Side-chain replacements in a minibinder against an NTF2 domain-containing protein

The target is a bacterial NTF2 domain-containing protein.

Target sequence: MIDFDSAKAACEAYVRCLTESDLEALLDLFADDAAIEDPVGTDWREGKEVLRAFYAEACQGVAKAELTGNPRVAGNEVAFPFNVTAGAPGQQVVINIIDIFKFNEDGKIATMRAFWGPNNMAS

Starting binder sequence: MFSKEDIKRTMHFLRFFFKLAGEGWMKDVALFFLRLWRSEFKKEGESKEAKEAVEEIEEMIEKLESQ

Backbone model:
Amino acid sequence: MIDFDSAKAACEAYVRCLTESDLEALLDLFADDAAIEDPVGTDWREGKEVLRAFYAEACQGVAKAELTGNPRVAGNEVAFPFNVTAGAPGQQVVINIIDIFKFNEDGKIATMRAFWGPNNMAS
Amino acid sequence: MFSKEDIKRTMHFLRFFFKLAGEGWMKDVALFFLRLWRSEFKKEGESKEAKEAVEEIEEMIEKLESQ
Repeated sequence: MIDFDSAKAACEAYVRCLTESDLEALLDLFADDAAIEDPVGTDWREGKEVLRAFYAEACQGVAKAELTGNPRVAGNEVAFPFNVTAGAPGQQVVINIIDIFKFNEDGKIATMRAFWGPNNMAS
Repeated sequence: MFSKEDIKRTMHFLRFFFKLAGEGWMKDVALFFLRLWRSEFKKEGESKEAKEAVEEIEEMIEKLESQ
């Protein structure tokens, strides 16, 4: 079971690292064998090297990521809402996302699922 | 006028969606943004960075449309 302050800190670090394009700090949140489903409904991506490739592109394309509500913690999982802003000034898109992190016993993200789709995108 | 940084960030966004583009709605979204930014970068005239971005965008569009 993860405590609220630790789970919230992970959510805050995740959006901060996306905003700052801090790829190594972002990857350090994840377990070595972590997996992500992003968006939900697509193939899982497994392992730190695969996550590195995914987030390298994502971090460089994001202008800003920010929490839009308080994280919700239950058991060893946290669900949190955040927005990603991408593109250039004058032609940006905002994506409304809910992520779920499941933590392992070391407090690292073992799995992540990102809930977003076409109805969650606005320009 | 788009800065080099604006173009670079936008191209990373487009590549991200291009990699996600499978069938259905993700392909449609990818094509929408690719066509949008092709149009925007063509307005930049003789910018080397904008011209290179347009060339890459056109390659991505061609690949998605041939699927």

Every structure described here, like every gain, loss or lack of effect, is a computed estimate rather than a measurement.

The first step applies p.Lys19Gly/p.Trp25Tyr to the starting binder, the initial template. Binder Lys19 forms a salt bridge with target Glu57, while Trp25, in the loop after the first helix, covers target Pro39, Trp116, Gly117 and Pro118. Predicted binding is essentially unchanged, and the template, which only a superior variant displaces, stays. Gly19 loses the bridge and Tyr25 rests on target Pro118 alone. New packing of binder Glu23 on target Thr42 and binder Met26 on target Trp116 may compensate, although Glu23 also nears the like charge of target Asp43.

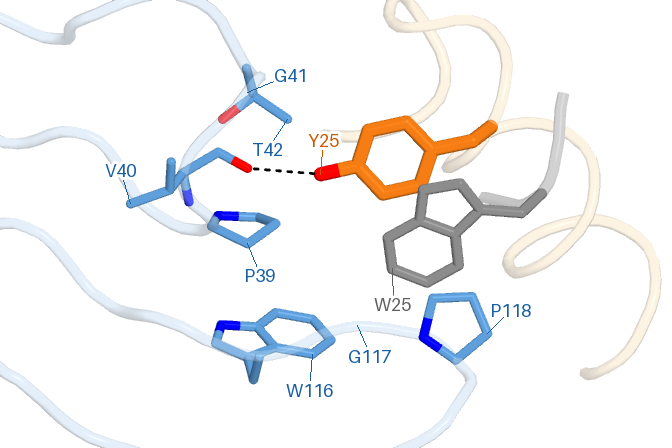
The site of p.Trp25Tyr, with the old side chain gray, the new one orange, and target residues including Pro39, Trp116 and Pro118 blue. Throughout, dashed lines are the polar contacts of just the one model drawn; the discussion ignores those that don't recur across predictions.

In p.Leu20Lys, the binder exchanges a first-helix leucine that lies against target Trp116. The variant is far inferior by the score. The model cannot place it reliably, so its contacts are unknown, but a charged amine is probably costly to bury where leucine offered plain hydrocarbon.

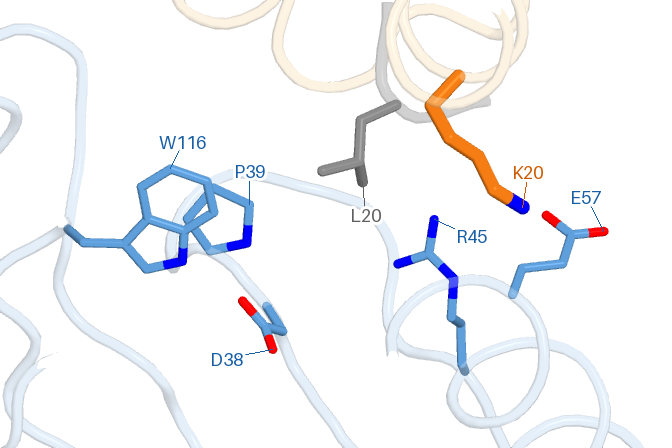
Replacement p.Leu20Lys beside target Asp38, Pro39, Arg45 and Trp116.

The replacement p.Arg9Gly removes a first-helix side chain that reaches target Gly61 and Ala63. Predicted binding is weaker, and no dependable complex emerges. Glycine cannot supply the packing of arginine's long stem and also tends to loosen helices, so either effect could contribute.

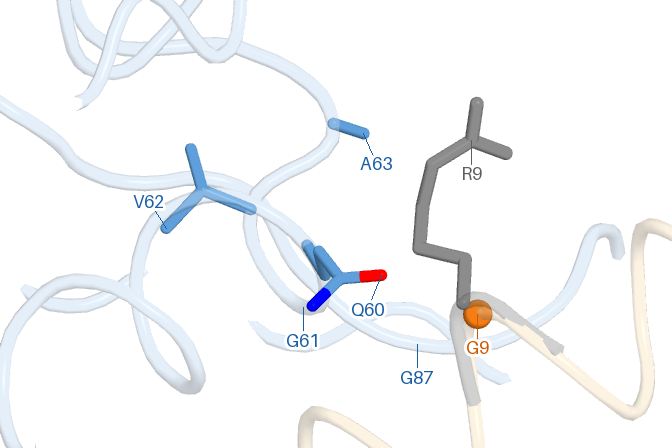
Replacement p.Arg9Gly near target Gly61, Val62 and Ala63.

The next step is p.Arg9Gln/p.Met11Lys/p.His12Thr. Binder Arg9 meets target Gly61 and Ala63, binder Met11 has no steady partner, and binder His12 hydrogen-bonds to Glu57 and Gln60 on a target helix. The combination is expected to hurt, and its binding geometry is uncertain. Threonine may be too short to keep the histidine's hydrogen bonds, though losing Arg9 could also explain the decline.

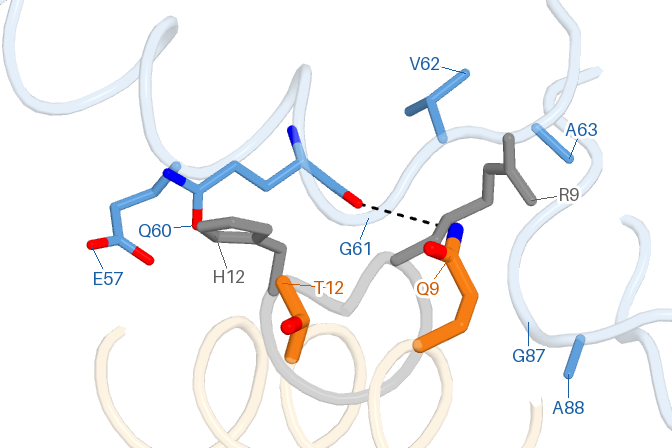
Replacements p.Arg9Gln/p.His12Thr with target Glu57, Gln60, Gly61 and Ala63.

With p.Asp6Tyr/p.Arg9Val, the same arginine changes along with binder Asp6, which touches target Ala88. By the model, this variant is less likely to bind, and it has no well-defined position on the target. Short, branched valine is probably a poor substitute for arginine in a helix, but the tyrosine's share cannot be separated.

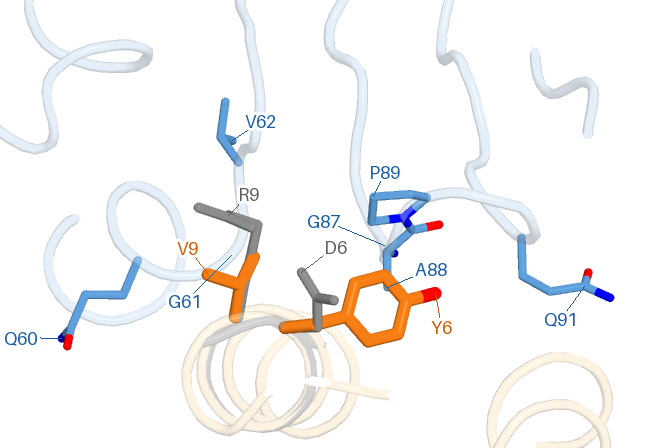
Replacements p.Asp6Tyr/p.Arg9Val laid onto the template's pose, near target Gly61, Ala88 and Pro89.

The step p.Thr10Val concerns a first-helix threonine that only grazes target loop residues Gly87 and Ala88. Predicted binding is stronger, and the variant becomes the template. Val10 settles against target Gly87, as does binder Trp37. Valine keeps threonine's shape while trading a hydroxyl for a methyl, which probably suits close packing where the hydroxyl has no hydrogen-bond partner on the target.

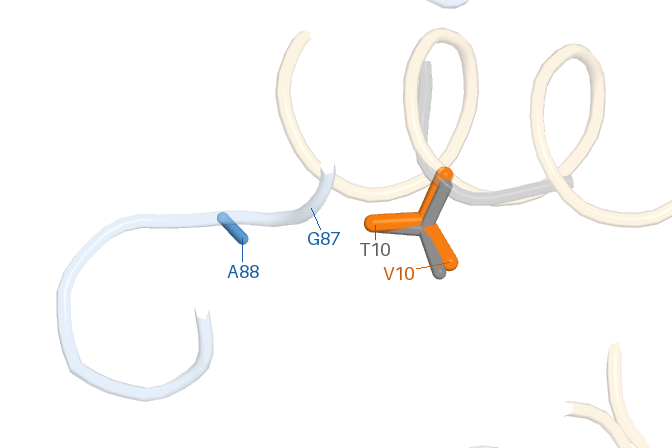
Replacement p.Thr10Val facing target Gly87 and Ala88.

Next, p.Arg9Gly/p.Leu20Tyr/p.Trp37Ala alters the binder's contacts with target Gly61 and Ala63, with Trp116, and with the loop residues Gly87, Ala88 and Gln91, respectively. It is expected to hurt greatly, and the model finds no convincing arrangement. Stripping two large side chains while enlarging a third plausibly disturbs several patches at once.

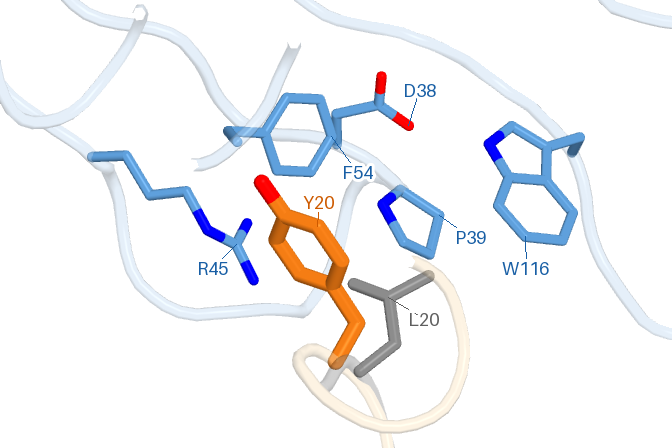
Replacement p.Leu20Tyr laid onto the template's pose, among target Pro39, Phe54 and Trp116.

In p.Phe2Ile/p.Met26Gln/p.Phe33Met, the outgoing binder residues are Phe2 on target Ala88, Met26 on target Pro39 and Thr42, and second-helix Phe33 on target Val93 and Met121. The result is inferior by the score. Ile2 and Gln26 merely brush the target, and Met33 retains only Val93. Thinner nonpolar packing is the likely cause, with no one replacement singled out.

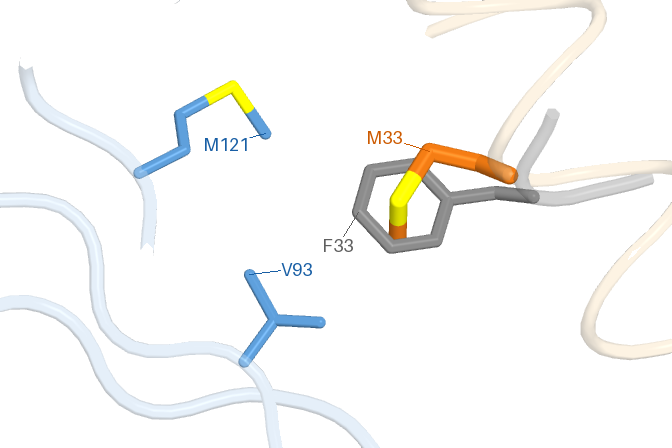
Replacement p.Phe33Met opposite target Val93 and Met121.

The step p.Trp25Tyr/p.Val29Thr/p.Phe33Leu changes the binder tryptophan spanning target Pro39 and Trp116 to Pro118, the valine on target Met121, and the phenylalanine on target Val93 and Met121. Predicted binding is much stronger, and all three replacements enter the template. Tyr25 lies on target Pro39 and Thr42, Thr29 keeps Met121, and Leu33 makes only glancing contact. Binder Phe16 and Met26 now reach target Trp116, and binder Glu23 forms a salt bridge with target Arg45, while binder Phe16 and Lys19 give up packing on target Glu57. Smaller side chains may let the binder reseat itself, but the gain belongs to the set, since Tyr25 brought no net benefit alongside Gly19.

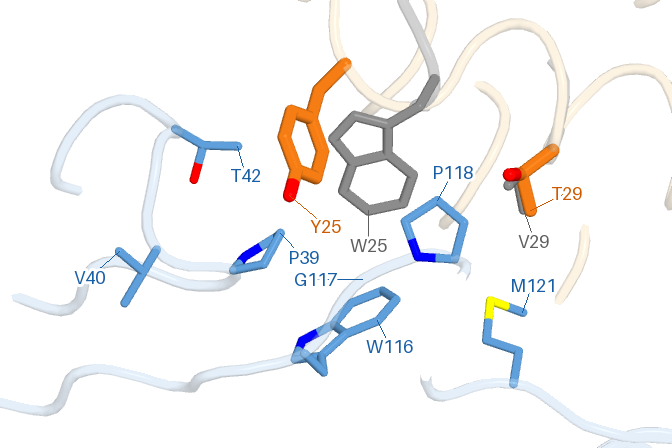
Replacements p.Trp25Tyr/p.Val29Thr, the earlier binder laid onto the variant's pose, with target Pro39, Thr42, Trp116 and Met121.

The replacement p.Thr29Met lengthens the second-helix residue that touches target Met121. By the model, the variant is much less likely to bind. Met29 keeps that contact and adds target Pro118, while binder Trp37 loses target Gly87. The longer side chain may act as a wedge, gaining a local contact at the expense of the overall fit.

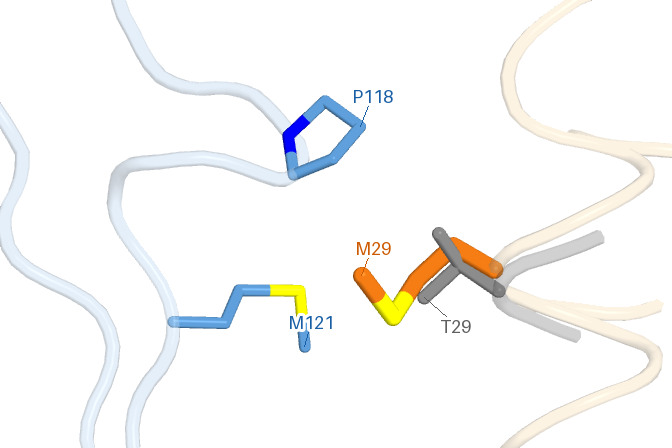
Replacement p.Thr29Met beside target Pro118 and Met121.

In p.Arg9His/p.Phe16Asp/p.Leu36Phe, binder Arg9 changes together with Phe16, which nestles among target Phe54, Ala58 and Trp116, and Leu36, which touches target Gln91. Predicted binding is far weaker, with no trustworthy placement. A carboxylate in that largely aromatic hollow is a plausible cause, although the other replacements may contribute.

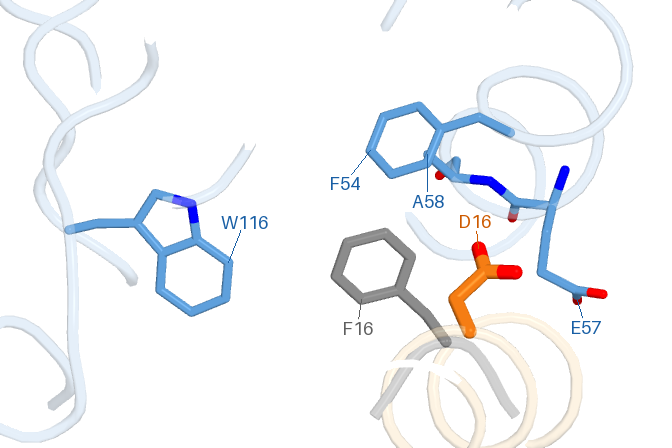
Replacement p.Phe16Asp laid onto the template's pose, with target Phe54, Glu57, Ala58 and Trp116.

The step p.Arg9Lys/p.Val10Ala/p.Leu36Phe involves the binder arginine on target Gly61 and Ala63, the valine on target Gly87, and the leucine on target Gln91. The variant is greatly inferior by the score, and its contacts cannot be assigned. Keeping a positive charge at position 9 does not preserve this combination. Alanine may underfill its site, and Phe36, shared with the preceding variant, may crowd the target loop.

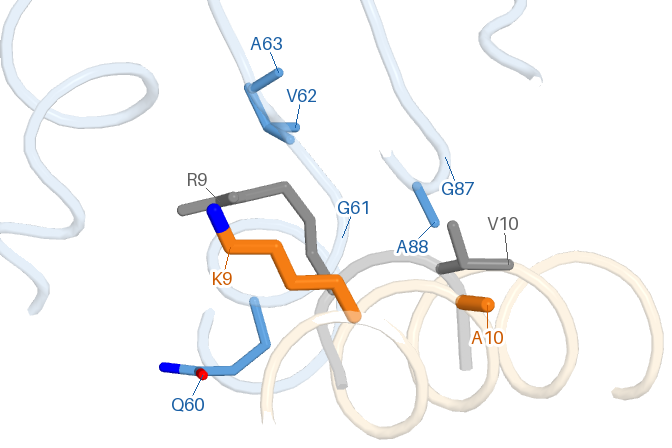
Replacements p.Arg9Lys/p.Val10Ala near target Gly61, Ala63, Gly87 and Ala88.

With p.Phe2Tyr/p.Lys27Pro, the binder changes a ring resting on target Ala88 and a lysine, early in the second helix, that has no steady target contact. The pair is expected to help and is carried into the template. Tyr2 still rests on Ala88 and Pro27 finds no lasting partner, so contacts do not explain the gain. Proline might steady the start of the helix, but its effect is not isolated.

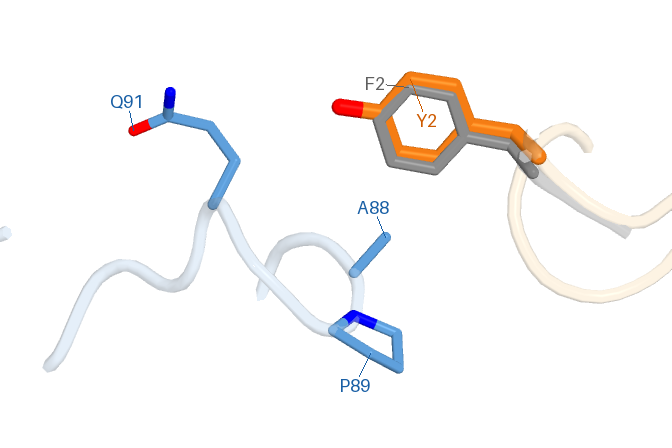
Replacement p.Phe2Tyr beside target Ala88, Pro89 and Gln91.

Along the first helix, p.Arg9Asp/p.Phe13Leu/p.Phe17Tyr reverses the charge next to target Gly61 and Ala63 and alters two binder rings, Phe13 on target Ala86 and Val93 and Phe17 on target Trp116 and Met121. Binding becomes far less likely by the model, which settles on no clear complex. Beyond the loss of arginine, leucine may cover the target's strands less fully, and tyrosine may bury an unpaired hydroxyl.

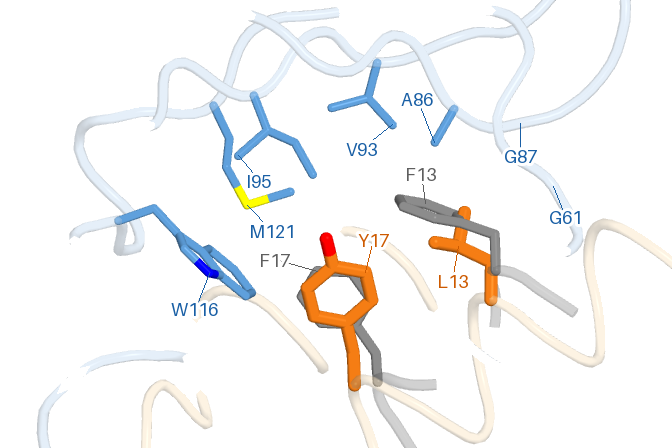
Replacements p.Phe13Leu/p.Phe17Tyr with target Ala86, Val93, Trp116 and Met121.

The replacement p.Asp6Glu adds a methylene to the binder acid that touches target Ala88. The score is about level, so the template keeps aspartate. Glu6 reaches target Pro89 as well as Ala88, but this extra loop contact apparently adds little.

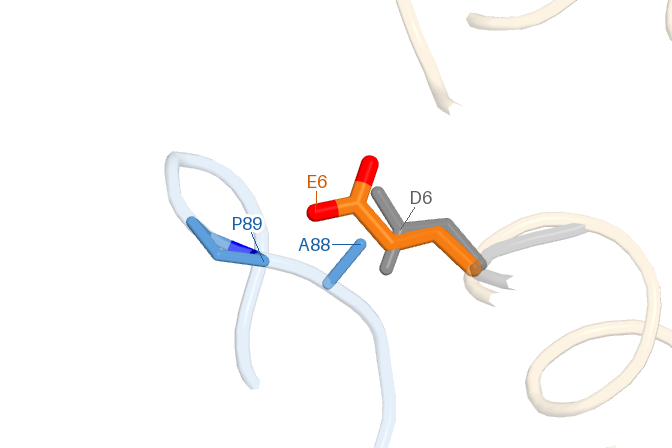
Replacement p.Asp6Glu next to target Ala88 and Pro89.

In p.Met26Phe, a ring replaces the flexible loop residue lying along target Trp116, Gly117 and Pro118. Predicted binding hardly moves, and methionine stays. Phe26 meets target Pro39 and Pro118, binder Tyr25 trades target Pro39 for a hydrogen bond to Asp43, and binder Arg9 gains target Val62. However, binder Leu20 loses target Pro39 and Trp116, and binder Glu23 approaches the negative charge of Asp43. The gains and losses seem to cancel.

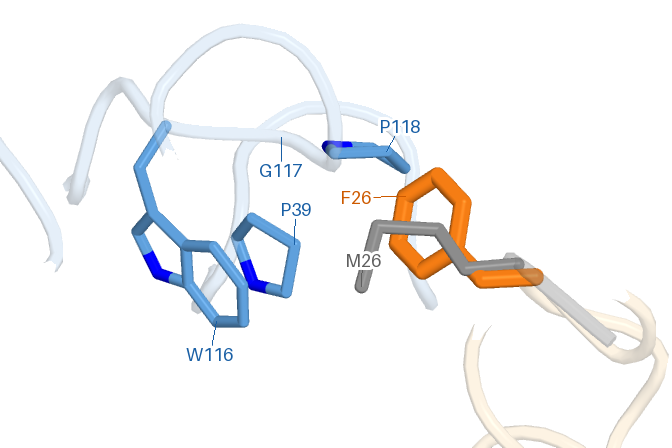
Replacement p.Met26Phe among target Pro39, Trp116, Gly117 and Pro118.

The step p.Phe13Ile/p.Glu40Ala exchanges the binder ring on target Ala86 and Val93 and the second-helix glutamate that hydrogen-bonds to target Gln91. It is expected to hurt severely, and the binder's position is left unresolved. Alanine cannot make that hydrogen bond, and branched isoleucine probably fits the strand surface less well than a flat ring. Either loss could dominate.

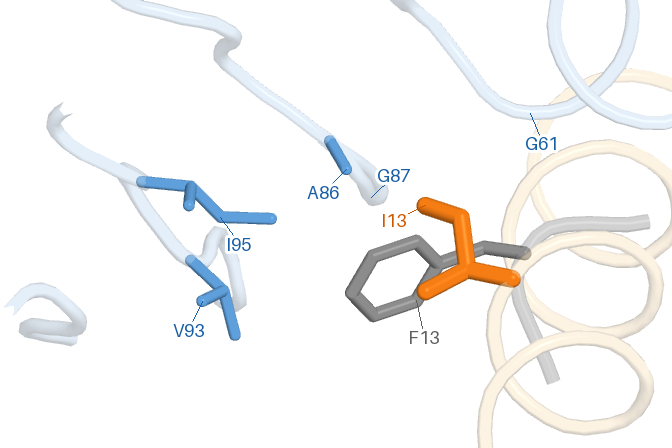
Replacement p.Phe13Ile facing target Ala86, Val93 and Ile95.

With p.Tyr25Phe/p.Thr29Val, the binder loses the hydroxyls of Tyr25, on target Pro39 and Thr42, and Thr29, on target Met121. Predicted binding is weaker, and the template stands. Phe25 retains only Thr42, while Val29 touches target Pro118 in addition to Met121. At least one hydroxyl seems useful, perhaps for solvation or positioning, since neither shows a hydrogen bond to the target in the template.

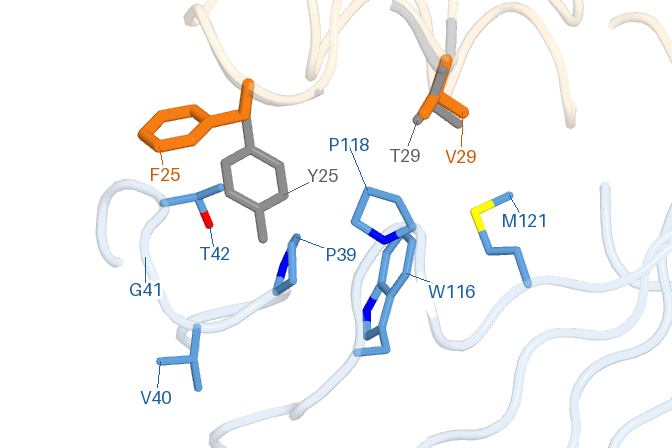
Replacements p.Tyr25Phe/p.Thr29Val with target Pro39, Thr42, Pro118 and Met121.

The best design overall carries p.Phe2Tyr/p.Thr10Val/p.Trp25Tyr/p.Lys27Pro/p.Val29Thr/p.Phe33Leu. It is far superior to the starting binder by the score, and its interface is predicted with confidence.

Final binder sequence: MYSKEDIKRVMHFLRFFFKLAGEGYMPDTALFLLRLWRSEFKKEGESKEAKEAVEEIEEMIEKLESQ

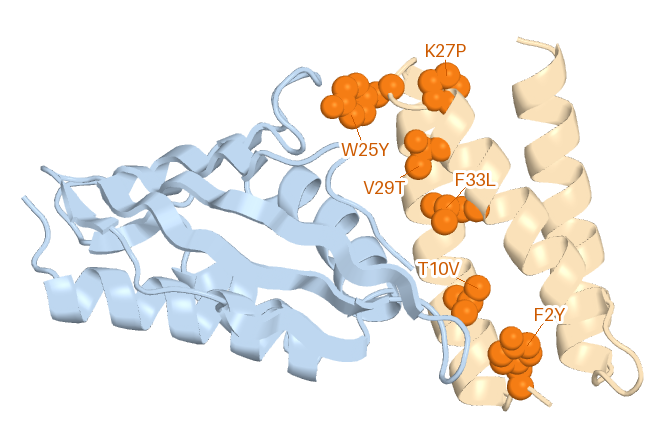
The whole final complex, with the target pale blue, the binder pale orange, and side chains that differ from the start as orange spheres.

The predictions favor a binder with a nonpolar face on its first helix: Val10 against target Gly87, Phe13 on target Ala86 and Val93, and Phe16, Phe17 and Leu20 gathered around target Trp116. Polar binder residues border this core. His12 and Lys19 engage target Glu57, Glu23 pairs with target Arg45, and Glu40 hydrogen-bonds to target Gln91, on the loop that binder Trp37 also covers. Arginine is preferred at binder position 9, where every variant lacking it is inferior by the score. The evidence is most direct for positions 9, 10, 20 and 29, where single replacements shift predicted binding.

Around the binder's loop and second helix, the model favors Tyr25, a small Thr29 and Leu33 as a set, and it favors Pro27 together with Tyr2 near the amino terminus. It tolerates glutamate at position 6 and phenylalanine at 26. The predictions argue against lysine at 20, glycine at 9 and a long side chain at 29. Less certainly, because these come only in combinations, they also disfavor a charge at 16, loss of the ring at 13 and added bulk at 36.